# Designing a minibinder for a DUF2470 protein

The target is a DUF2470 domain-containing protein from Actinomycetota, possibly just one domain of it.

Target sequence: MTTVTFAPEVVRAVIGHMNEDHTDDSLVIVRAFAEPDAVSAVMTDLDAEAGTWRAVVGRSAVTVRIPWTVEVVERADLRRAVVALHEAATTPTPRD

The site spans a helical region, neighboring strands and a loop. An 84-residue minibinder faces it with its second and third helices.

Starting binder sequence: MERLLRVMEENLRELKKFDDFQVKIHYYMIKQLYELGEKGSLEKEVVINHSLSGIRELREAVPEMKEVEKVLSEFERQLKEVAQ

Here is the predicted structure of the unmutated complex.
């Protein structure tokens, strides 16, 4: 069993891009898969298995880990994985 | 709320100057709180409390960055003043 890992600078670049340009996408993902009442979300970490977000829910902040819905084996897969999660989060499937 | 938003805008502008990963994460986290407060979607007290939490976490994440600590100390002071 081979565990895929990414260089820290790759992880930081992807996270930086998400937080700079796609914070609305992060909130949609977190609301769909973890905290439907979240009011904000920032990506804080990622690996080949999942993304991790910090979210504000009411008066609390929580850390949530959401598994990717696609296989991630290289850097290019990370963007695809985030897009796939966002696509899944915007599919009309009730989560309330 | 207007005074709180001014305090946050000014100090977020200072935090944005740093090219450090932890500073950037916390900058965006607190910026989202600012935006929610600006929209009226989050109470003043909640915005302040989460911002203070974020400052404390960033302080612990980069304790060696003296210039960041200078900004964090002033940001924290101003937030507490607005909270009364």
């Amino acid at each position: 069993m081979t565990t895929v890992t990414f260089a820290p600078e790759v992880v930081r670049a992807v996270i930086g891009h998400m937080n700079e340009d796609h914070t609305d996408d992060s909130l949609v993902i977190v609301r769909a898969f973890a905290e439907p009442d979240a009011v904000s979300a920032v990506m804080t970490d990622l690996d080949a298995e999942a993304g991790t977000w910090r979210a504000v829910v009411g008066r609390s902040a929580v850390t949530v880990r959401i598994p990717w819905t696609v296989e991630v084996v290289e850097r290019a897969d990370l963007r695809r994985a985030v897009v796939a999660l966002h696509e899944a989060a915007t599919t009309p499937t009730p989560r309330d | 709320m207007e005074r709180l938003l001014r305090v946050m805008e000014e100090n977020l502008r200072e935090l944005k100057k740093f090219d450090d990963f932890q500073v950037k994460i916390h900058y965006y986290m607190i910026k989202q709180l600012y935006e929610l407060g600006e929209k009226g979607s989050l109470e003043k007290e909640v915005v302040i409390n989460h911002s203070l939490s974020g400052i404390r976490e960033l302080r612990e994440a980069v304790p060696e960055m003296k210039e960041v600590e200078k900004v964090l100390s002033e940001f924290e002071r101003q937030l507490k003043e607005v909270a009364q």

On the target, R12, I15, N19 and T23 lie in helices; V39 through T44, R54, V56, S60 and A61 lie in strands; and G58 and R59 lie in the loop. All structures and binding outcomes here are computed, so treat them as plausible estimates rather than measurements. Each trial mutates the best design so far, called the reference.

## Trial 1: S41I

Binder S41 sits in a loop and has no steady target contact. Does the S41I variant bind less well than the starting design?

Prediction: No, it binds better and becomes the reference. I41 shows no steady contact here either, and binder Q32 loses its hydrogen bond to target S40, so the contacts do not explain the gain.

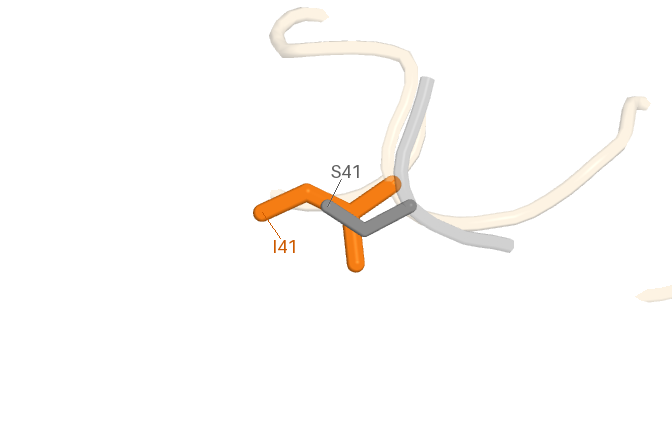
S41I, with the old side chain gray and the new one orange; target residues, blue in close-ups, are too distant to appear here. Only one of the repeated predictions is pictured each time, with dashes for its possible hydrogen bonds; some don't hold up in repeat predictions, and the text doesn't count them.

## Trial 2: I25V, Q32K and E57F

On binder helix 2, I25 rests on target T44, while Q32 touches target S40 and hydrogen-bonds to the backbone of A41. On helix 3, E57 forms a salt bridge with target R54. Which way, if any, do I25V, Q32K and E57F move binding?

Prediction: Sharply downward. The variant has no reliable bound arrangement. Reduced packing and lost polar pairings may both matter, but no single mutation can be blamed.

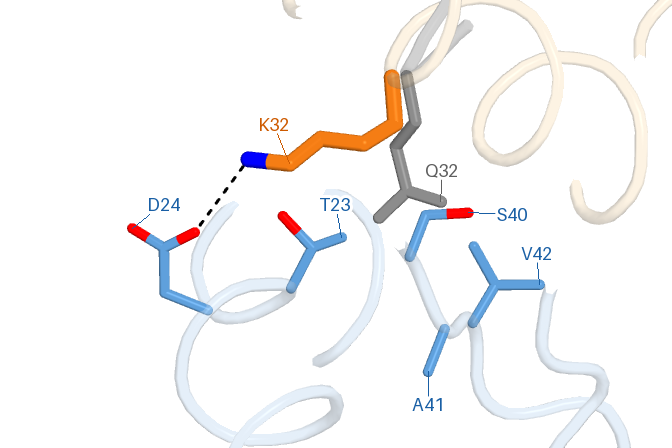
Q32K beside target T23, D24, S40, A41 and V42.

## Trial 3: S53Q and G54T

Neither S53 nor G54, on binder helix 3, steadily touches the target. Do S53Q and G54T hurt binding?

Prediction: No, they help, and both join the reference. Neither new residue makes a steady contact, though binder Q32 regains its hydrogen bond to target S40. Replacing a flexible glycine may steady the helix, but the two effects are not separated.

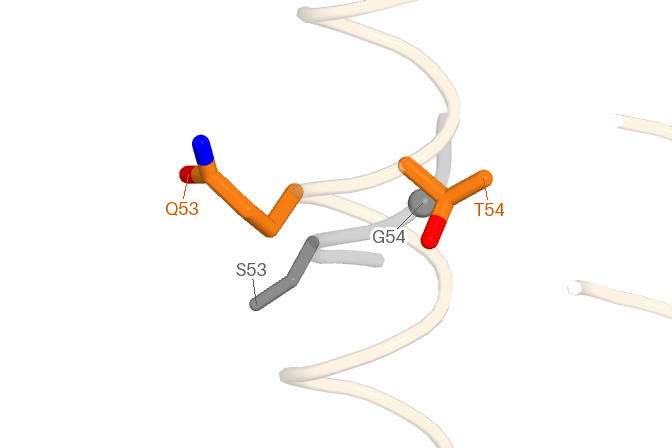
G54T and S53Q, with no target residue near enough to draw.

## Trial 4: F21Y, L42A and E45R

Binder F21, on helix 2, lies against target R12 and I15. Binder loop residue L42 grazes target V56 and G58, and E45 on helix 3 currently has no steady partner. Do F21Y, L42A and E45R improve recognition of the target?

Prediction: No, recognition becomes far worse. The binder's placement is uncertain. An arginine near target R59 could be repelled, although the other mutations may contribute.

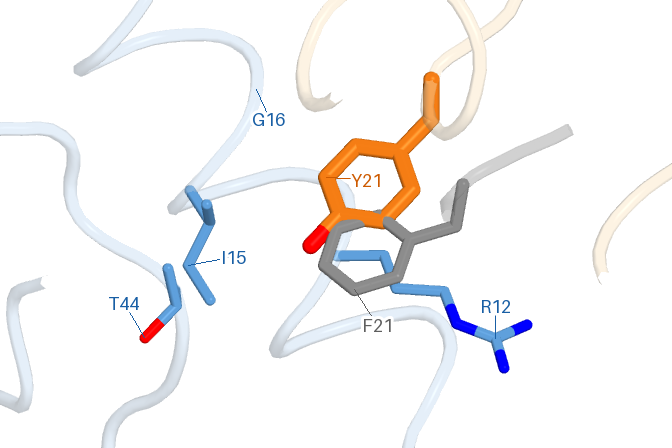
F21Y beside target R12, I15, G16 and T44.

## Trial 5: F21Q

The ring of binder F21 covers parts of target R12 and I15. Does the F21Q variant bind less well than the reference?

Prediction: No, about as well, and the reference stays. Q21 still touches target R12, while binder I25 picks up target I15. This neighbor may compensate for the missing ring.

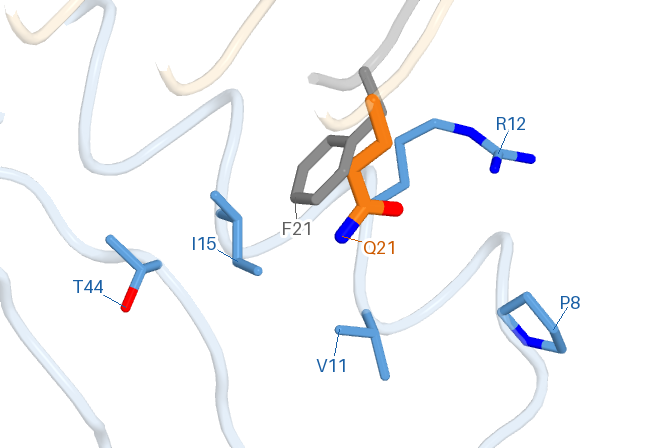
F21Q among target P8, V11, R12, I15 and T44.

## Trial 6: E45K

Binder E45 has no steady contact in the reference, though it pairs with target R59 in the starting design. In what direction, if any, does E45K move binding?

Prediction: Steeply downward. No dependable complex emerges. Repulsion between lysine and target R59 is a likely cause, since charges interact even without touching.

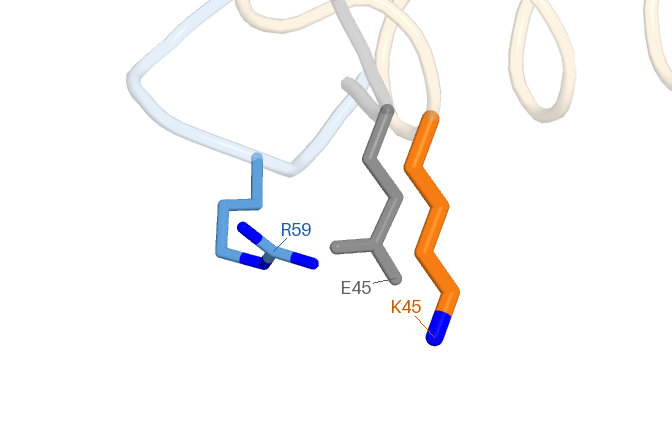
E45K near target R59.

## Trial 7: F21E, Y28R and M29S

Along binder helix 2, F21 meets target R12 and I15, and M29 meets target V42 and R54. Binder Y28 touches target N19, E20 and V42, with a hydrogen bond to E20. Do F21E, Y28R and M29S hurt binding?

Prediction: Yes, severely. The variant cannot be placed with confidence. Making this much of the helix face polar probably removes too much hydrophobic packing.

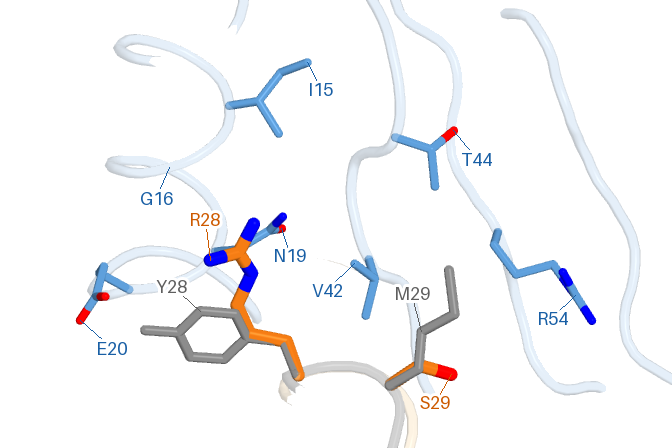
Y28R and M29S, overlaid on the reference pose, near target N19, E20, V42 and R54.

## Trial 8: F21P and Y28G

Binder F21 and Y28 present rings to the target, the first to R12 and I15, the second to N19, E20 and V42. Do F21P and Y28G improve recognition?

Prediction: No, it worsens greatly. There is no trustworthy bound structure. Both rings are gone, and proline and glycine tend to destabilize helices, so both packing and fold may suffer.

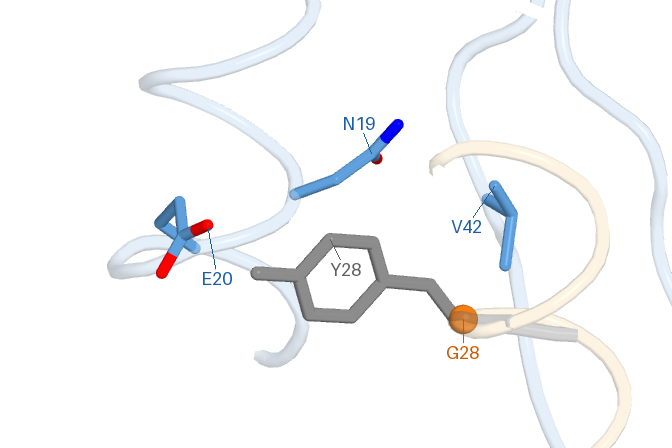
Y28G, overlaid on the reference pose, with target N19, E20 and V42.

## Trial 9: F21D

Binder F21 touches both the charged R12 and the hydrophobic I15 of the target. Does the F21D variant bind less well than the reference?

Prediction: Yes, less well. D21 touches target R12 and forms a salt bridge with it, but loses I15. Since glutamine is tolerated, the cost may come from holding a short, charged side chain beside a hydrophobic patch.

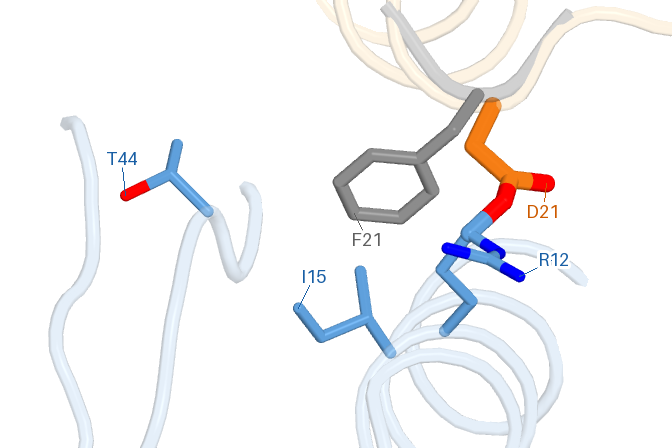
F21D beside target R12, I15 and T44.

## Trial 10: I25N

Binder I25 sits against T44 on a target strand. Which way, if any, does I25N shift binding?

Prediction: Far downward. The binder finds no convincing position. Asparagine is similar in size but polar, which suggests that this spot needs a hydrophobic side chain.

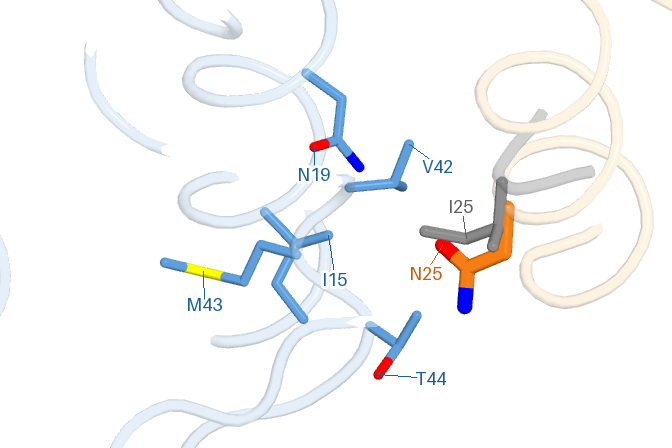
I25N among target I15, N19, V42, M43 and T44.

## Trial 11: F21L, L36R and E45K

Binder F21 contacts target R12 and I15, and L36, farther along helix 2, contacts target V39. Binder E45 lacks a steady partner. Do F21L, L36R and E45K hurt binding?

Prediction: Yes, badly. The bound arrangement is unresolved. E45K alone causes a large predicted loss, so this trial says little about the other two mutations.

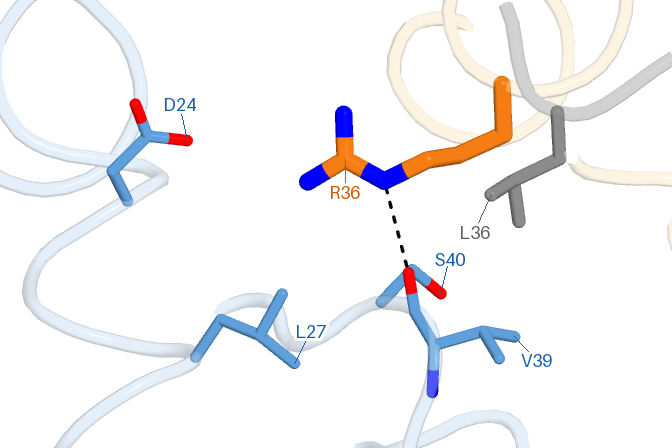
L36R near target D24, L27, V39 and S40.

## Trial 12: M29R

Binder M29 lies across V42 and R54 on the target strands. Does M29R improve recognition?

Prediction: No, recognition is much worse. R29 reaches the same residues but brings a positive charge close to target R54, and binder I41 loses a contact that it makes with target V39 in the reference. Repulsion probably outweighs the retained packing.

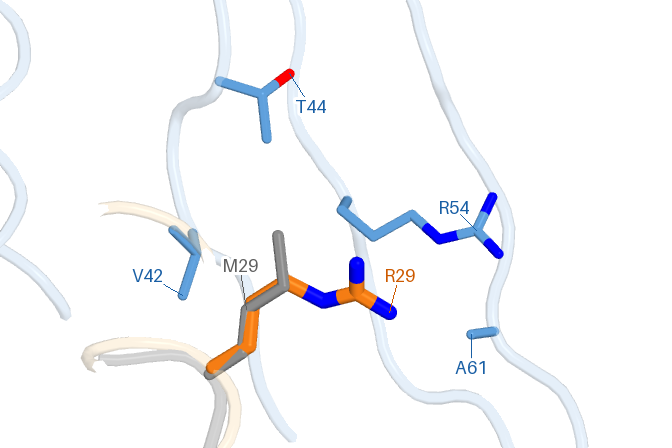
M29R beside target V42, T44, R54 and A61.

## Trial 13: H50Y and E57W

On binder helix 3, H50 touches target V56, R59 and S60 and hydrogen-bonds to the backbone of G58. Binder E57 pairs with target R54. Does the variant with H50Y and E57W bind less well than the reference?

Prediction: Yes, far less well. Y50 keeps the hydrogen bond and touches target V56, G58 and R59, while W57 trades the salt bridge for packing against target R54 and A61. Binder Y28 and I41 lose target V42 and V39, respectively, so the larger rings may shift the binder off its seat.

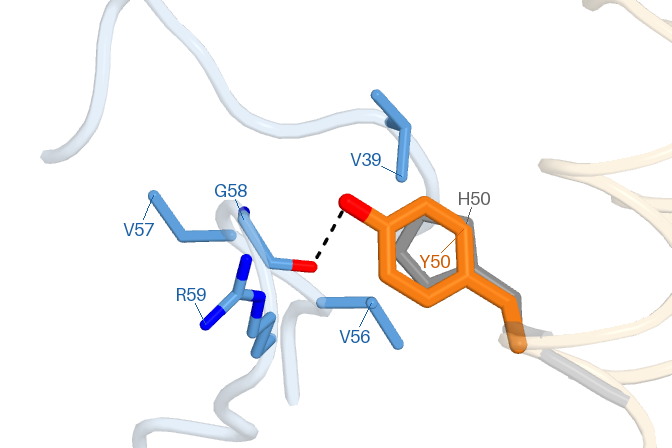
H50Y, with the old binder overlaid on the new pose, near target V56, G58 and R59.

## Trial 14: Y28T, E43D and H50L

Binder Y28 contacts target N19, E20 and V42, and binder H50 contacts target V56 and G58 through S60; each supplies a hydrogen bond. E43, in the binder loop, has no steady contact. In what direction, if any, do Y28T, E43D and H50L move binding?

Prediction: Upward, and all three enter the reference. T28 keeps target V42, D43 forms a salt bridge with target R59, and L50 rests on target V56 and S60. Binder L42 now meets target V56 and binder T54 hydrogen-bonds to target R54, while binder Q32 loses its bond to target S40. The new charge pair and hydrophobic packing may outweigh the lost hydrogen bonds, though the credit cannot be divided.

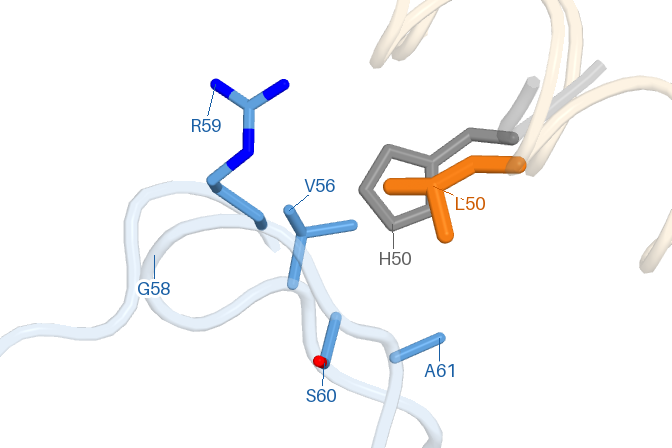
H50L beside target V56, G58, R59, S60 and A61.

## Trial 15: Q32R and L42P

Binder Q32 touches target S40 and bonds to the backbone of A41, while binder L42 leans on target V56. Do Q32R and L42P hurt binding?

Prediction: Yes, greatly. R32 instead hydrogen-bonds to target T23 and the N19 backbone, touching T23 and V42. Binder T28 gains target N19, but P42 only brushes target G58. The new contacts apparently cannot replace those lost on the strands, and proline may also distort the loop.

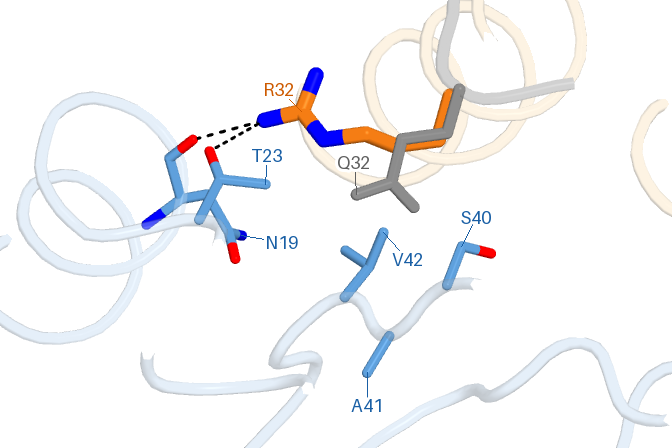
Q32R among target N19, T23, S40, A41 and V42.

## Trial 16: E45W

In the present reference, binder E45 forms a salt bridge with target R59. Does E45W improve recognition?

Prediction: No, recognition is essentially unaffected, and E45 stays. W45 makes no steady contact. Binder D43 may be partner enough for target R59, and tryptophan, unlike lysine, adds no repelling charge.

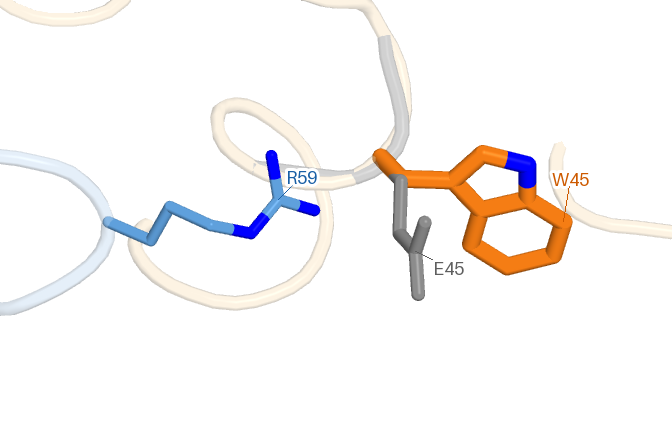
E45W near target R59.

## Trial 17: L50Q and Q53F

Binder L50 sits against target V56 and S60, while binder Q53 just reaches target R54 and A61. Does the variant with L50Q and Q53F bind less well than the reference?

Prediction: Yes, less well. Q50 keeps target S60 and hydrogen-bonds to the R59 backbone, and F53 lies against target R54. Losing leucine's contact with target V56 may cost more than these additions return, but neither mutation is tested alone.

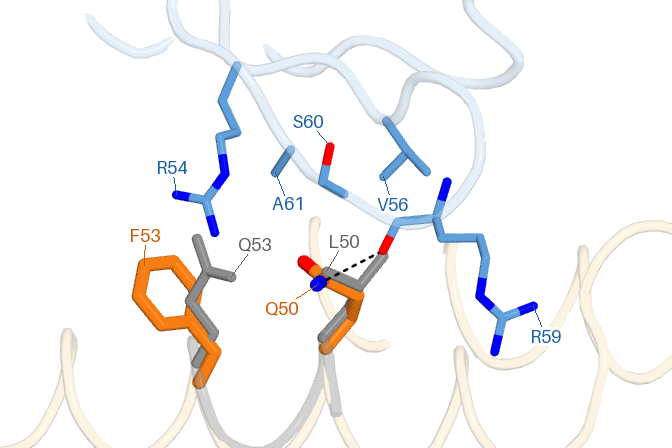
L50Q and Q53F beside target R54, V56, R59, S60 and A61.

## Trial 18: E57K

Binder E57 forms a salt bridge with target R54. Which way, if any, does E57K move binding?

Prediction: Neither way; it stays about level, and E57 is retained. K57 puts a like charge near target R54, whose hydrogen bond switches from binder T54 to Q53. This rearrangement may help absorb the charge reversal.

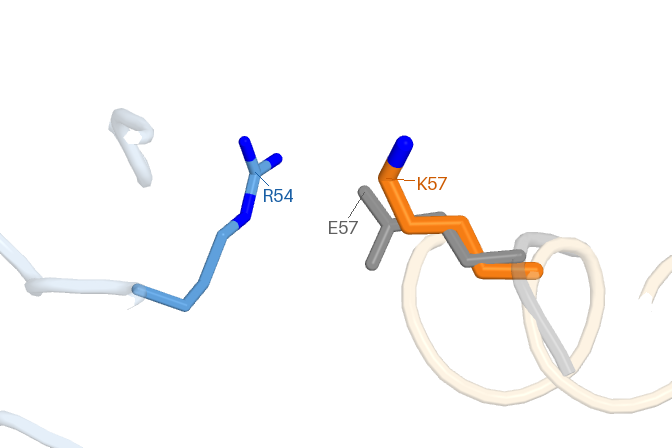
E57K near target R54.

## The final design

The best design is the reference from trial 14, carrying Y28T, S41I, E43D, H50L, S53Q and G54T. It is predicted to bind far better than the start, with a confidently modelled interface.

Final binder sequence: MERLLRVMEENLRELKKFDDFQVKIHYTMIKQLYELGEKGILDKEVVINLSLQTIRELREAVPEMKEVEKVLSEFERQLKEVAQ

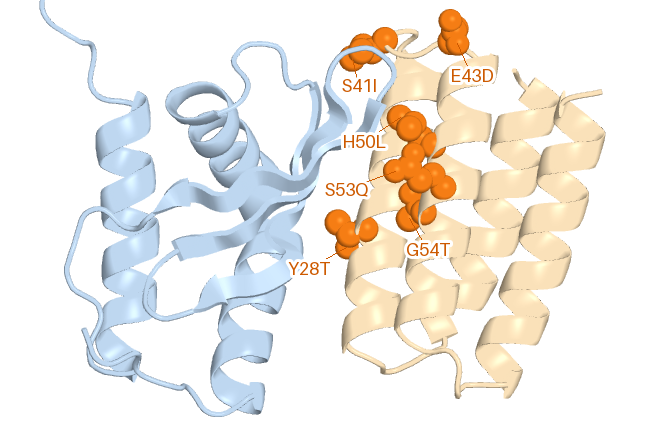
The final complex, with the target pale blue, the binder pale orange and side chains that differ from the start as orange spheres.

## What this target wants from a binder

The predictions favor a hydrophobic face on binder helix 2, most clearly I25 against target I15 and T44, and M29 against target V42 and R54. Binder Q32 bonds to the target A41 backbone and binder L36 covers target V39, though neither is tested alone. Binder position 21 accepts phenylalanine or glutamine, and position 28 can do without a ring.

Along the binder loop and helix 3, the favored design sets hydrophobic I41 against target V39, and L42 and L50 against target V56. Acidic D43 and E45 face target R59, while binder T54 and E57 offer polar partners to target R54. The salt bridges from positions 45 and 57 each appear dispensable in this design.

The predictions argue against positive charge at binder positions 29 and 45, asparagine at 25 and aspartate at 21. Less specifically, they disfavor combinations that put helix breakers in helix 2 or large rings at both 50 and 57.